The starting design is an antibody Fv that sits against a strongly acidic patch of the iron donor protein CyaY from Bryobacterales. Every structure and every effect on binding described here is predicted by computation, not measured.

Target sequence: MLTDQEFQQRVDQTLETVFAKLAGASDDYDFDVDMNNGALTVEFEEPRERFVVSPNSPVKQIWVSAHVQSYKFDWKPEADAFVLPDSGQTLEDLMVSAIQKRIPDFHL

Starting design: VH: EVQLVESGGGLVQPGRSLRLSCAASGFTSSLKQMNWVRQAPGKGLEWVSGINKSSTRISYADSVQGRFTISRDNGKNSLYLQMNSLRAEDTALYFCAKGYLLGIPNVYFSVWGQGTMVTVSS VL: QSELTQPRSVSGSPGQSVTISCTGSSSNIGAGYYVHWYQQHPGKAPKLLISGDDKRPSGVPDRFSGSKSGNTASLTISGLQAEDEADYYCQSYDSSSNAYVFGTGTDVTVL

Predicted starting complex, target first:
């Protein structure tokens, strides 16, 4: 459905938006966030843990690895967002809930 | 493996200044809230000052407000305390402490250095 | 600057339980801010013992437990051991002074 150019444009916008929000919050919560080679990472100490958000262009999805689980987001035009097919959660929704497992009081 | 090492303590006369440093090593993530905590000989712990990662939220105990300045250099993983107009009651062992953020304002001090002694005496 | 009030000392025999109180006010513990506990042996830096009222970090024995109600937090040491002889401090945030505040400290003696 999406062309490669359309997918990349929507991925870039989505990841930059989520990165900006998490980067702003990282002053106030004990995690680090970084964007490198088109992938977004969230890192924790005590204990060490890492979440990875990366595009998968062949399948037109955003993939997230968090808490030893994998999540695959599809573009939904009616939501104007990448969402989990089963729940309708956005990337931001999932990242907030994943961080909350480590930091219960976390919010954006 | 993770370590905080304070330096810059010494004996000084009242009214003089000292600058304390704290070097952090072995951490794999950026340091967030950093703090100075002091303990006068034979006394309890007293929080002195704290600073967030971006240096946009800085706070001081009333007893040091206006005389002490906390700062940090994130490129060097270092924390500083500029102590001006020192008084006898500032005599203490000064600890550097890493804060663990539970969400503002809840912080606990997860890693401590061994301290650097400041003695203010004529 | 505000302080949290702790008993000056408590003592117990090996195997007994001791409880250390930490009493604050409506601007700190009574406002719902978390209470944390530190152990300090002579000549050593403090060590985190309990965080977030009742959470035990990895490596802290399960004989240490924390609780909080109203303006008062408590640290209980069950099955007291000789190595528990140390000073103990509670800590919270105080909104009236915008400061992190420690308790007055408690000297635990093992008889």
């Amino acid at each position: 459905m999406l062309t490669d150019q359309e997918f990349q444009q929507r991925v870039d916008q989505t990841l930059e938006t989520v990165f900006a929000k998490l980067a702003g919050a990282s002053d106030d919560y004990d995690f680090d966030v970084d964007m490198n080679n088109g992938a977004l990472t969230v890192e924790f100490e005590e204990p060490r843990e890492r979440f990875v958000v990366s595009p998968n262009s062949p399948v037109k999805q955003i993939w997230v690895s968090a808490h030893v689980q994998s999540y695959k987001f599809d573009w939904k035009p009616e939501a104007d967002a990448f969402v989990l097919p089963d729940s309708g959660q956005t990337l931001e929704d999932l990242m907030v809930s994943a961080i909350q497992k480590r930091i219960p009081d976390f919010h954006l | 493996e993770v370590q905080l090492v304070e330096s810059g303590g010494g004996l000084v006369q009242p009214g003089r200044s000292l600058r304390l440093s704290c070097a952090a090593s072995g951490f794999t993530s950026s340091l967030k809230q950093m703090n100075w905590v002091r303990q006068a000989p034979g006394k309890g712990l007293e929080w002195v000052s704290g600073i967030n990662k971006s240096s946009t939220r800085i706070s001081y105990a009333d007893s040091v407000q206006g005389r002490f300045t906390i700062s940090r250099d994130n490129g060097k993983n270092s924390l500083y305390l500029q102590m001006n107009s020192l008084r006898a009651e500032d005599t203490a062992l000064y600890f550097c402490a890493k804060g663990y953020l539970l969400g503002i304002p809840n912080v606990y001090f997860s890693v401590w250095g061994q301290g650097t002694m400041v003695t203010v005496s004529s | 600057q505000s302080e949290l009030t702790q008993p000056r000392s408590v003592s117990g025999s090996p195997g007994q339980s001791v409880t250390i109180s930490c009493t604050g006010s409506s601007s700190n513990i009574g406002a719902g801010y978390y209470v944390h506990w530190y152990q300090q042996h002579p000549g050593k830096a403090p060590k985190l013992l309990i965080s977030g009222d009742d959470k035990r970090p990895s490596g802290v024995p399960d004989r240490f437990s924390g609780s909080k109600s109203g303006n008062t937090a408590s640290l209980t040491i069950s099955g007291l051991q000789a190595e528990d002889e140390a000073d103990y401090y509670c800590q919270s945030y105080d909104s009236s002074s915008n400061a992190y505040v420690f308790g007055t400290g408690t000297d635990v003696t093992v008889l």

Numbering runs sequentially along each chain, not by an antibody scheme. The heavy chain supplies most of the interface. In CDR-H1, heavy Thr28 and Ser29 hydrogen-bond to target Glu45, and the threonine also reaches target Arg48. Heavy Ser30 hydrogen-bonds to target Asp32, with which heavy Lys32 forms a salt bridge. In CDR-H2, heavy Ser54 hydrogen-bonds to target Asp27, and heavy Arg57 pairs with target Asp28. In CDR-H3, heavy Lys98 and Tyr100 meet target Asp30, while heavy Leu101 and Ile104 rest against target Asp28. Light Tyr34 adds a hydrogen bond to target Asp105. Each step mutates the current lead, initially this design, and is judged against it.

Step 1 combines heavy p.Leu101Ile and p.Ile104Lys, and predicted binding is weaker. In the current lead, heavy Leu101 lies against target Asp28 and Tyr29 and makes a backbone hydrogen bond to target Asp30, while heavy Ile104 leans on target Asp28. The variant cannot be placed reliably on the target, so its contacts are unknown and neither mutation can be singled out.

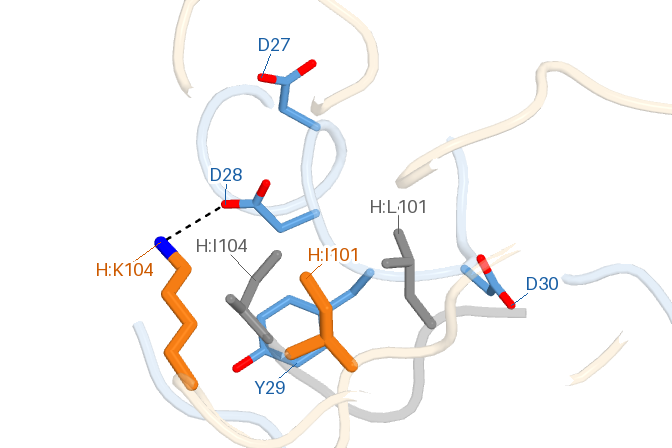
Heavy p.Leu101Ile and p.Ile104Lys, with old side chains in gray, new ones in orange, and target Asp27, Asp28, Tyr29 and Asp30 in blue. Here and below, any dashes link polar atoms that lie close in one sampled model; only those that persist from model to model count as bonds in the text.

Step 2 makes heavy p.Leu101Ile and p.Val107Ile with light p.Lys55Glu, for a predicted loss. Of the original residues, only heavy Leu101 has steady contact with the target. No dependable bound arrangement emerges, so the contacts do not explain the result.

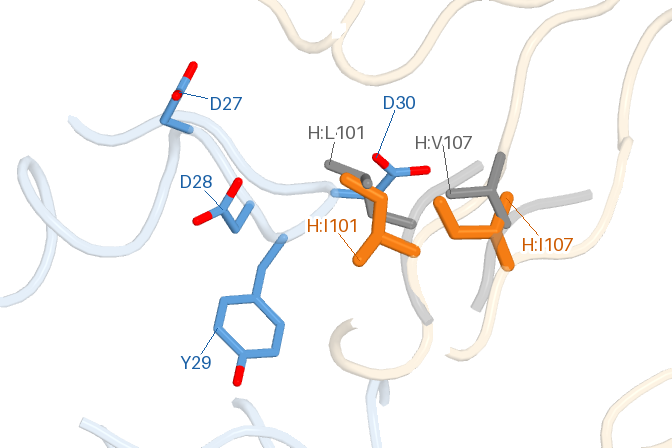
Heavy p.Leu101Ile and p.Val107Ile, shown with target Asp27 through Asp30.

With heavy p.Ser29Gly, p.Gly99Asp and p.Ile104Val in step 3, predicted affinity decreases. Heavy Ser29 normally rests on target Glu45, heavy Gly99 grazes target Asp30, and heavy Ile104 touches target Asp28. The variant's placement is uncertain. An aspartate near target Asp30 could be repelled, and a glycine could loosen CDR-H1, but neither effect is tested alone.

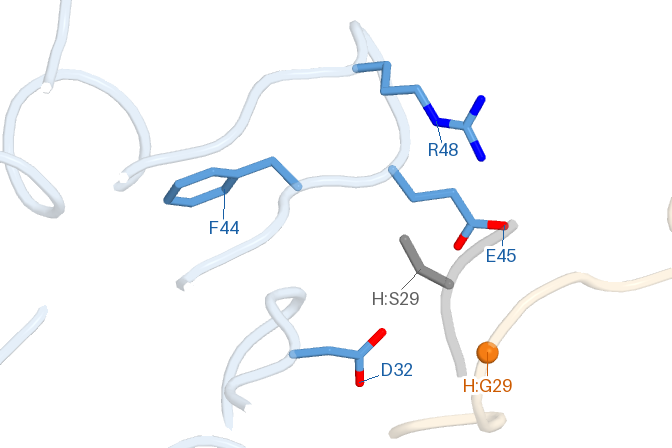
Heavy p.Ser29Gly, shown with target Asp32, Phe44, Glu45 and Arg48.

Step 4 introduces heavy p.Thr28Phe, p.Ser54Asn and p.Leu101Asp, and predicted binding weakens. The original residues all touch the target, whereas the variant has no trustworthy pose. Phenylalanine lacks the hydroxyl that heavy Thr28 offers target Glu45 and Arg48, and heavy Asp101 would bring negative charge close to target Asp28 and Asp30. Either could contribute, as could disturbing the bond from heavy Ser54 to target Asp27.

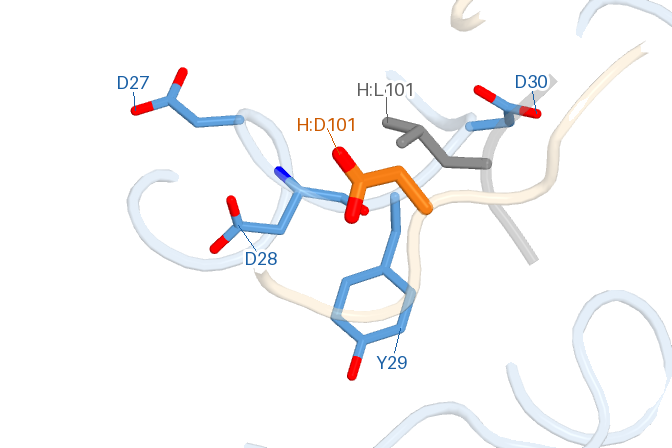
Heavy p.Leu101Asp, shown with target Asp27 through Asp30.

Heavy p.Ser29Asp, p.Gly103Lys and p.Val111Leu make up step 5, which gives a predicted loss. Heavy Gly103 and Val111 only brush target Tyr29 and Glu46, respectively, while heavy Ser29 sits directly against target Glu45. Repulsion from an aspartate there is plausible, but the new complex is too uncertain to show it.

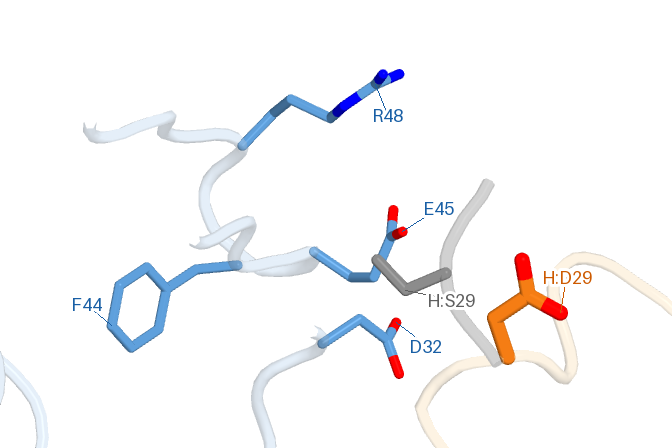
Heavy p.Ser29Asp, shown with target Asp32, Phe44, Glu45 and Arg48.

Step 6 brings together heavy p.Ser54Asp and p.Leu101Ile with light p.Pro57Ala, and predicted binding is much stronger. Heavy Ile101 keeps the leucine's contacts and also settles against target Asp30, adding a hydrogen bond between their backbones. Heavy Ile104 gains a similar bond with target Asp28, heavy Arg57 reaches the backbone of target Asp27, and heavy Ser29 bonds to target Asp32. Meanwhile, heavy Asp54 trades a hydrogen bond for a seemingly unfavorable like-charge approach to target Asp27, and light position 57 has no steady contact before or after.

Isoleucine, branched at its beta carbon, favors an extended backbone and may help CDR-H3 pair with the target. It also appears in the losses of steps 1 and 2, however, so the credit belongs to the combination. All three mutations are carried forward in the current lead.

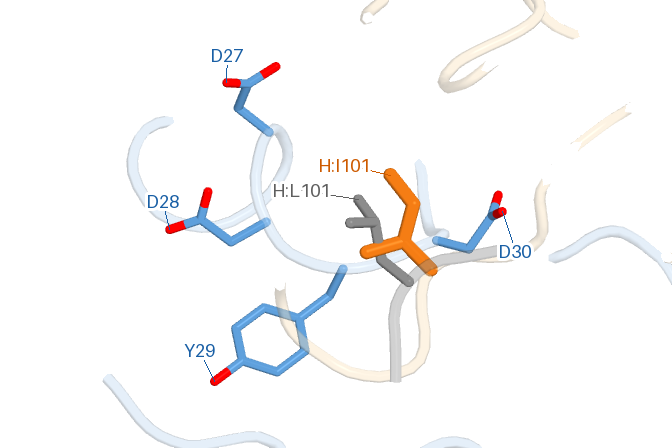
Heavy p.Leu101Ile, shown with target Asp27, Asp28, Tyr29 and Asp30.

In step 7, heavy p.Ser29Arg, p.Gly103Lys and p.Ile104Val decrease predicted affinity. Heavy Arg29 forms salt bridges with target Asp32, Asp34 and Glu43, heavy Lys103 meets target Tyr29 and His107, and heavy Val104 keeps the isoleucine's contacts. Yet the hydrogen bonds from heavy Ser29 to target Glu45 disappear, as does a backbone hydrogen bond from heavy Ile101 to target Asp30. Those bonds may be worth more than new contacts from long, flexible side chains, which are costly to immobilize and strip of water.

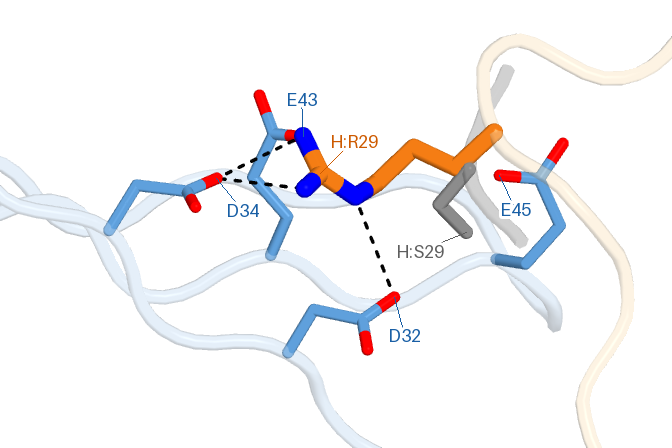
Heavy p.Ser29Arg, shown with target Asp32, Asp34, Glu43 and Glu45.

Step 8 applies heavy p.Ser29Asp, p.Ser30Gly and p.Lys98Phe, and the predicted loss is large. In the current lead, heavy Lys98 bridges target Asp30 and Glu46, heavy Ser29 bonds to target Asp32 and Glu45, and heavy Ser30 makes only marginal contact. The variant finds no convincing pose. Removing a paired positive charge while adding a negative one probably suits this acidic surface poorly.

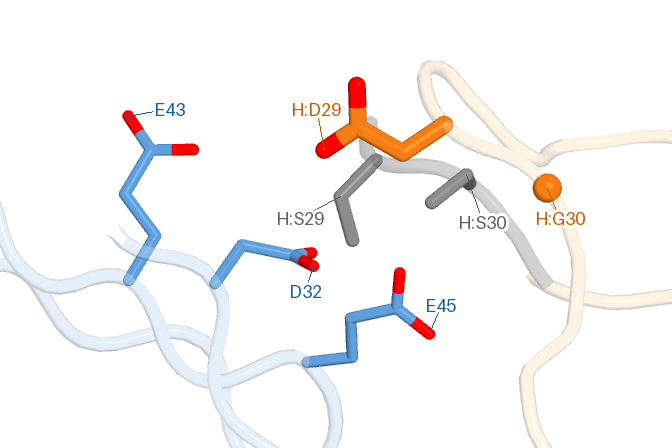
Heavy p.Ser29Asp and p.Ser30Gly, shown with target Asp32, Glu43 and Glu45.

After heavy p.Thr56Ser, p.Arg57Asn and p.Tyr108Arg in step 9, predicted binding is weaker. Heavy Asn57 retains neither the arginine's salt bridges to target Asp27 and Asp28 nor its bond to the target backbone, and heavy Ser29 lets go of target Asp32. Heavy position 56 stays out of steady contact. In return, heavy Arg108 pairs with target Glu46, heavy Gly103 bonds to the backbone of target Asp28, and heavy Asp54 no longer crowds target Asp27. These additions apparently fail to make up for what is lost.

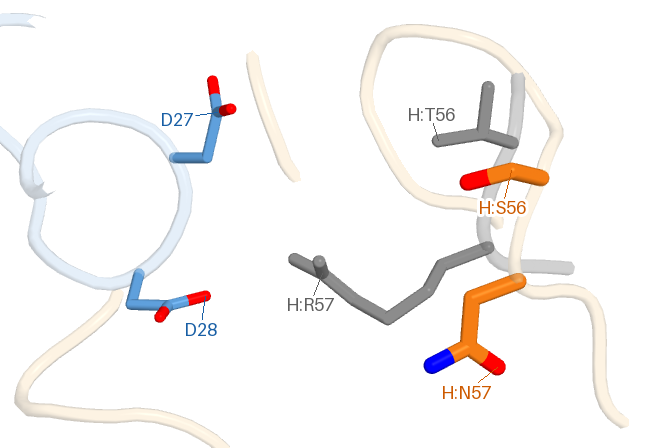
Heavy p.Arg57Asn and p.Thr56Ser, shown with target Asp27 and Asp28.

Step 10 pairs heavy p.Ile101Val with p.Gly103Asn, and predicted affinity decreases sharply. Heavy Ile101 lies along target Asp28, Tyr29 and Asp30, with heavy Gly103 at the edge of that contact. The new contacts cannot be assigned with confidence. Valine keeps the beta branch but is a carbon shorter, so it may fill the site less well, and the loop may also need glycine's small size or flexibility.

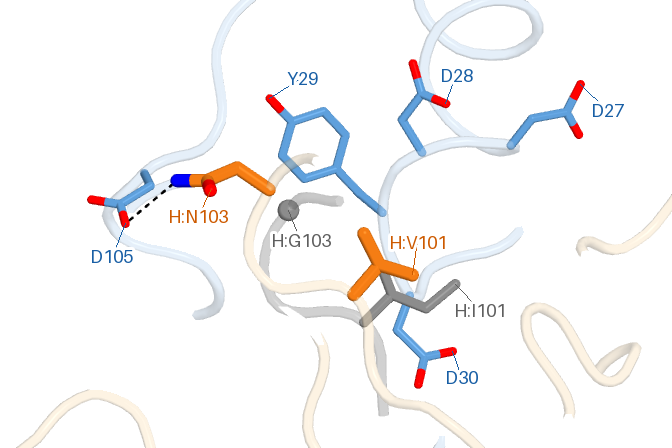
Heavy p.Ile101Val and p.Gly103Asn, shown with target Asp27 through Asp30 and Asp105.

Step 11 makes light p.Lys55Glu and p.Tyr93Trp, for a predicted gain. Neither position touches the target steadily before or after, so the contacts offer no explanation. An indirect effect on loop support is possible, but the two mutations are not separated, and light p.Lys55Glu also features in the loss of step 2. Both become part of the current lead.

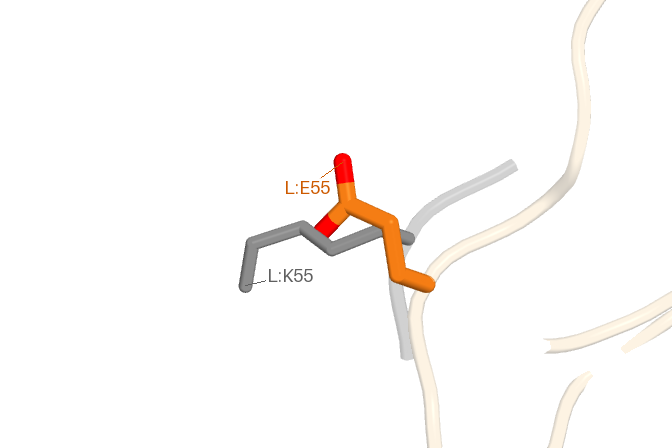
Light p.Lys55Glu, with no target residue near enough to be drawn.

Step 12 combines the heavy reversions p.Asp54Ser and p.Ile101Leu with heavy p.Ile104Lys, and predicted binding is much weaker. Heavy Ser54 removes the like charge beside target Asp27 without recovering its original hydrogen bond. Heavy Leu101 keeps the packing and the backbone pairing with target Asp30 but loses a further hydrogen bond to that residue. Heavy Lys104 only skims target Asp28, giving up the isoleucine's packing and backbone bond, although heavy Gly103 picks up such a bond. As in step 1, lysine at heavy 104 accompanies a loss, which suggests, without isolating it, that fit matters more there than opposite charge.

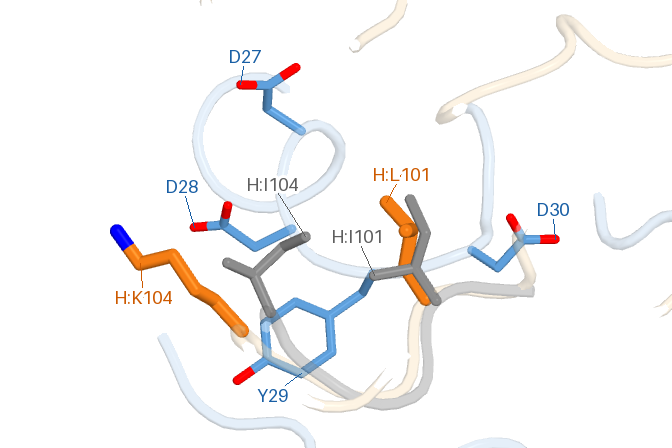
Heavy p.Ile101Leu and p.Ile104Lys, shown with target Asp27 through Asp30.

Heavy p.Thr28Tyr and p.Val111Glu, in step 13, produce a large predicted loss. Where heavy Thr28 bonds to target Glu45 and rests on target Arg48, the tyrosine hardly reaches the glutamate. Heavy Glu111 puts a negative charge beside target Glu46, which the valine only grazes. Heavy Ser30 gains a backbone bond to target Glu45, but heavy Lys53 loses its salt bridge to target Asp32, and heavy Lys98 loses both its bridge to target Asp30 and its packing against target Glu46. Bulk, repulsion or both appear to shift the interface.

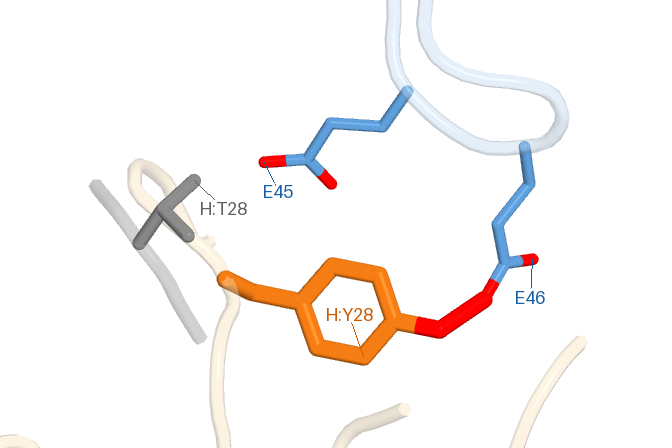
Heavy p.Thr28Tyr with target Glu45 and Glu46, the old binder superimposed on the new pose.

Step 14 introduces heavy p.Thr28Ala, p.Asp54Glu and p.Arg57Ser, and predicted affinity decreases greatly. Heavy Ala28 loses the threonine's hold on target Glu45 and Arg48, and heavy Ser57 loses the arginine's hold on target Asp27 and Asp28. Heavy Glu54 remains a like charge near target Asp27. Releasing both CDR-H1 and CDR-H2 contacts is the likely cause, though their shares are unknown.

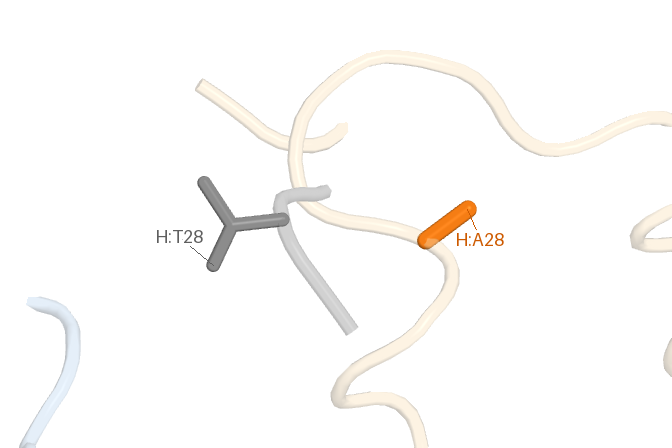
Heavy p.Thr28Ala, with the old binder superimposed on the new pose and no target residue near enough to be drawn.

The best design overall is the one from step 11, carrying heavy p.Ser54Asp and p.Leu101Ile with light p.Lys55Glu, p.Pro57Ala and p.Tyr93Trp. Its predicted binding is much stronger than that of the starting design, and its interface is modelled with moderate confidence.

Final design: VH: EVQLVESGGGLVQPGRSLRLSCAASGFTSSLKQMNWVRQAPGKGLEWVSGINKDSTRISYADSVQGRFTISRDNGKNSLYLQMNSLRAEDTALYFCAKGYILGIPNVYFSVWGQGTMVTVSS VL: QSELTQPRSVSGSPGQSVTISCTGSSSNIGAGYYVHWYQQHPGKAPKLLISGDDERASGVPDRFSGSKSGNTASLTISGLQAEDEADYYCQSWDSSSNAYVFGTGTDVTVL

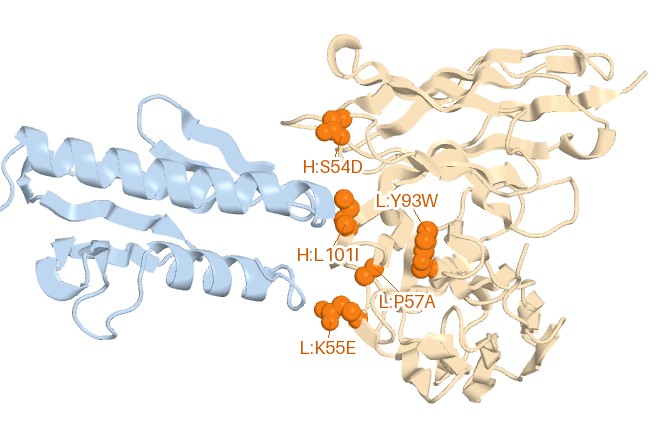
The whole final complex, with the target in pale blue, the binder in pale orange, and side chains that differ from the start as orange spheres.

Against this target, the predictions favor well-placed positive charges together with a close backbone fit. Heavy Lys32 and Lys53 pair with target Asp32, heavy Arg57 with target Asp28, and heavy Lys98 with target Asp30 and Glu46. Along target Asp28 to Asp30, the favored CDR-H3 has isoleucines at heavy 101 and 104, which pack and pair backbones with the target, and a glycine at heavy 103. Small hydroxyl side chains are favored at heavy 28 and 29, near target Glu45. Heavy Phe27, Tyr100 and Ser110 and light Tyr34 complete the interface, though, like heavy Lys32 and Lys53, they are never varied.

The predictions disfavor new acids at heavy 29, 99, 101 and 111, aromatic residues or alanine at heavy 28, and removal of heavy Arg57 or Lys98. Charge alone is a poor guide, since heavy Asp54 is tolerated beside a target acid while added bases at heavy 29, 103, 104 and 108 all accompany predicted losses. Because every step changes several residues, these preferences are inferences, and what the predictions favor most clearly is keeping the existing salt bridges and backbone hydrogen bonds together.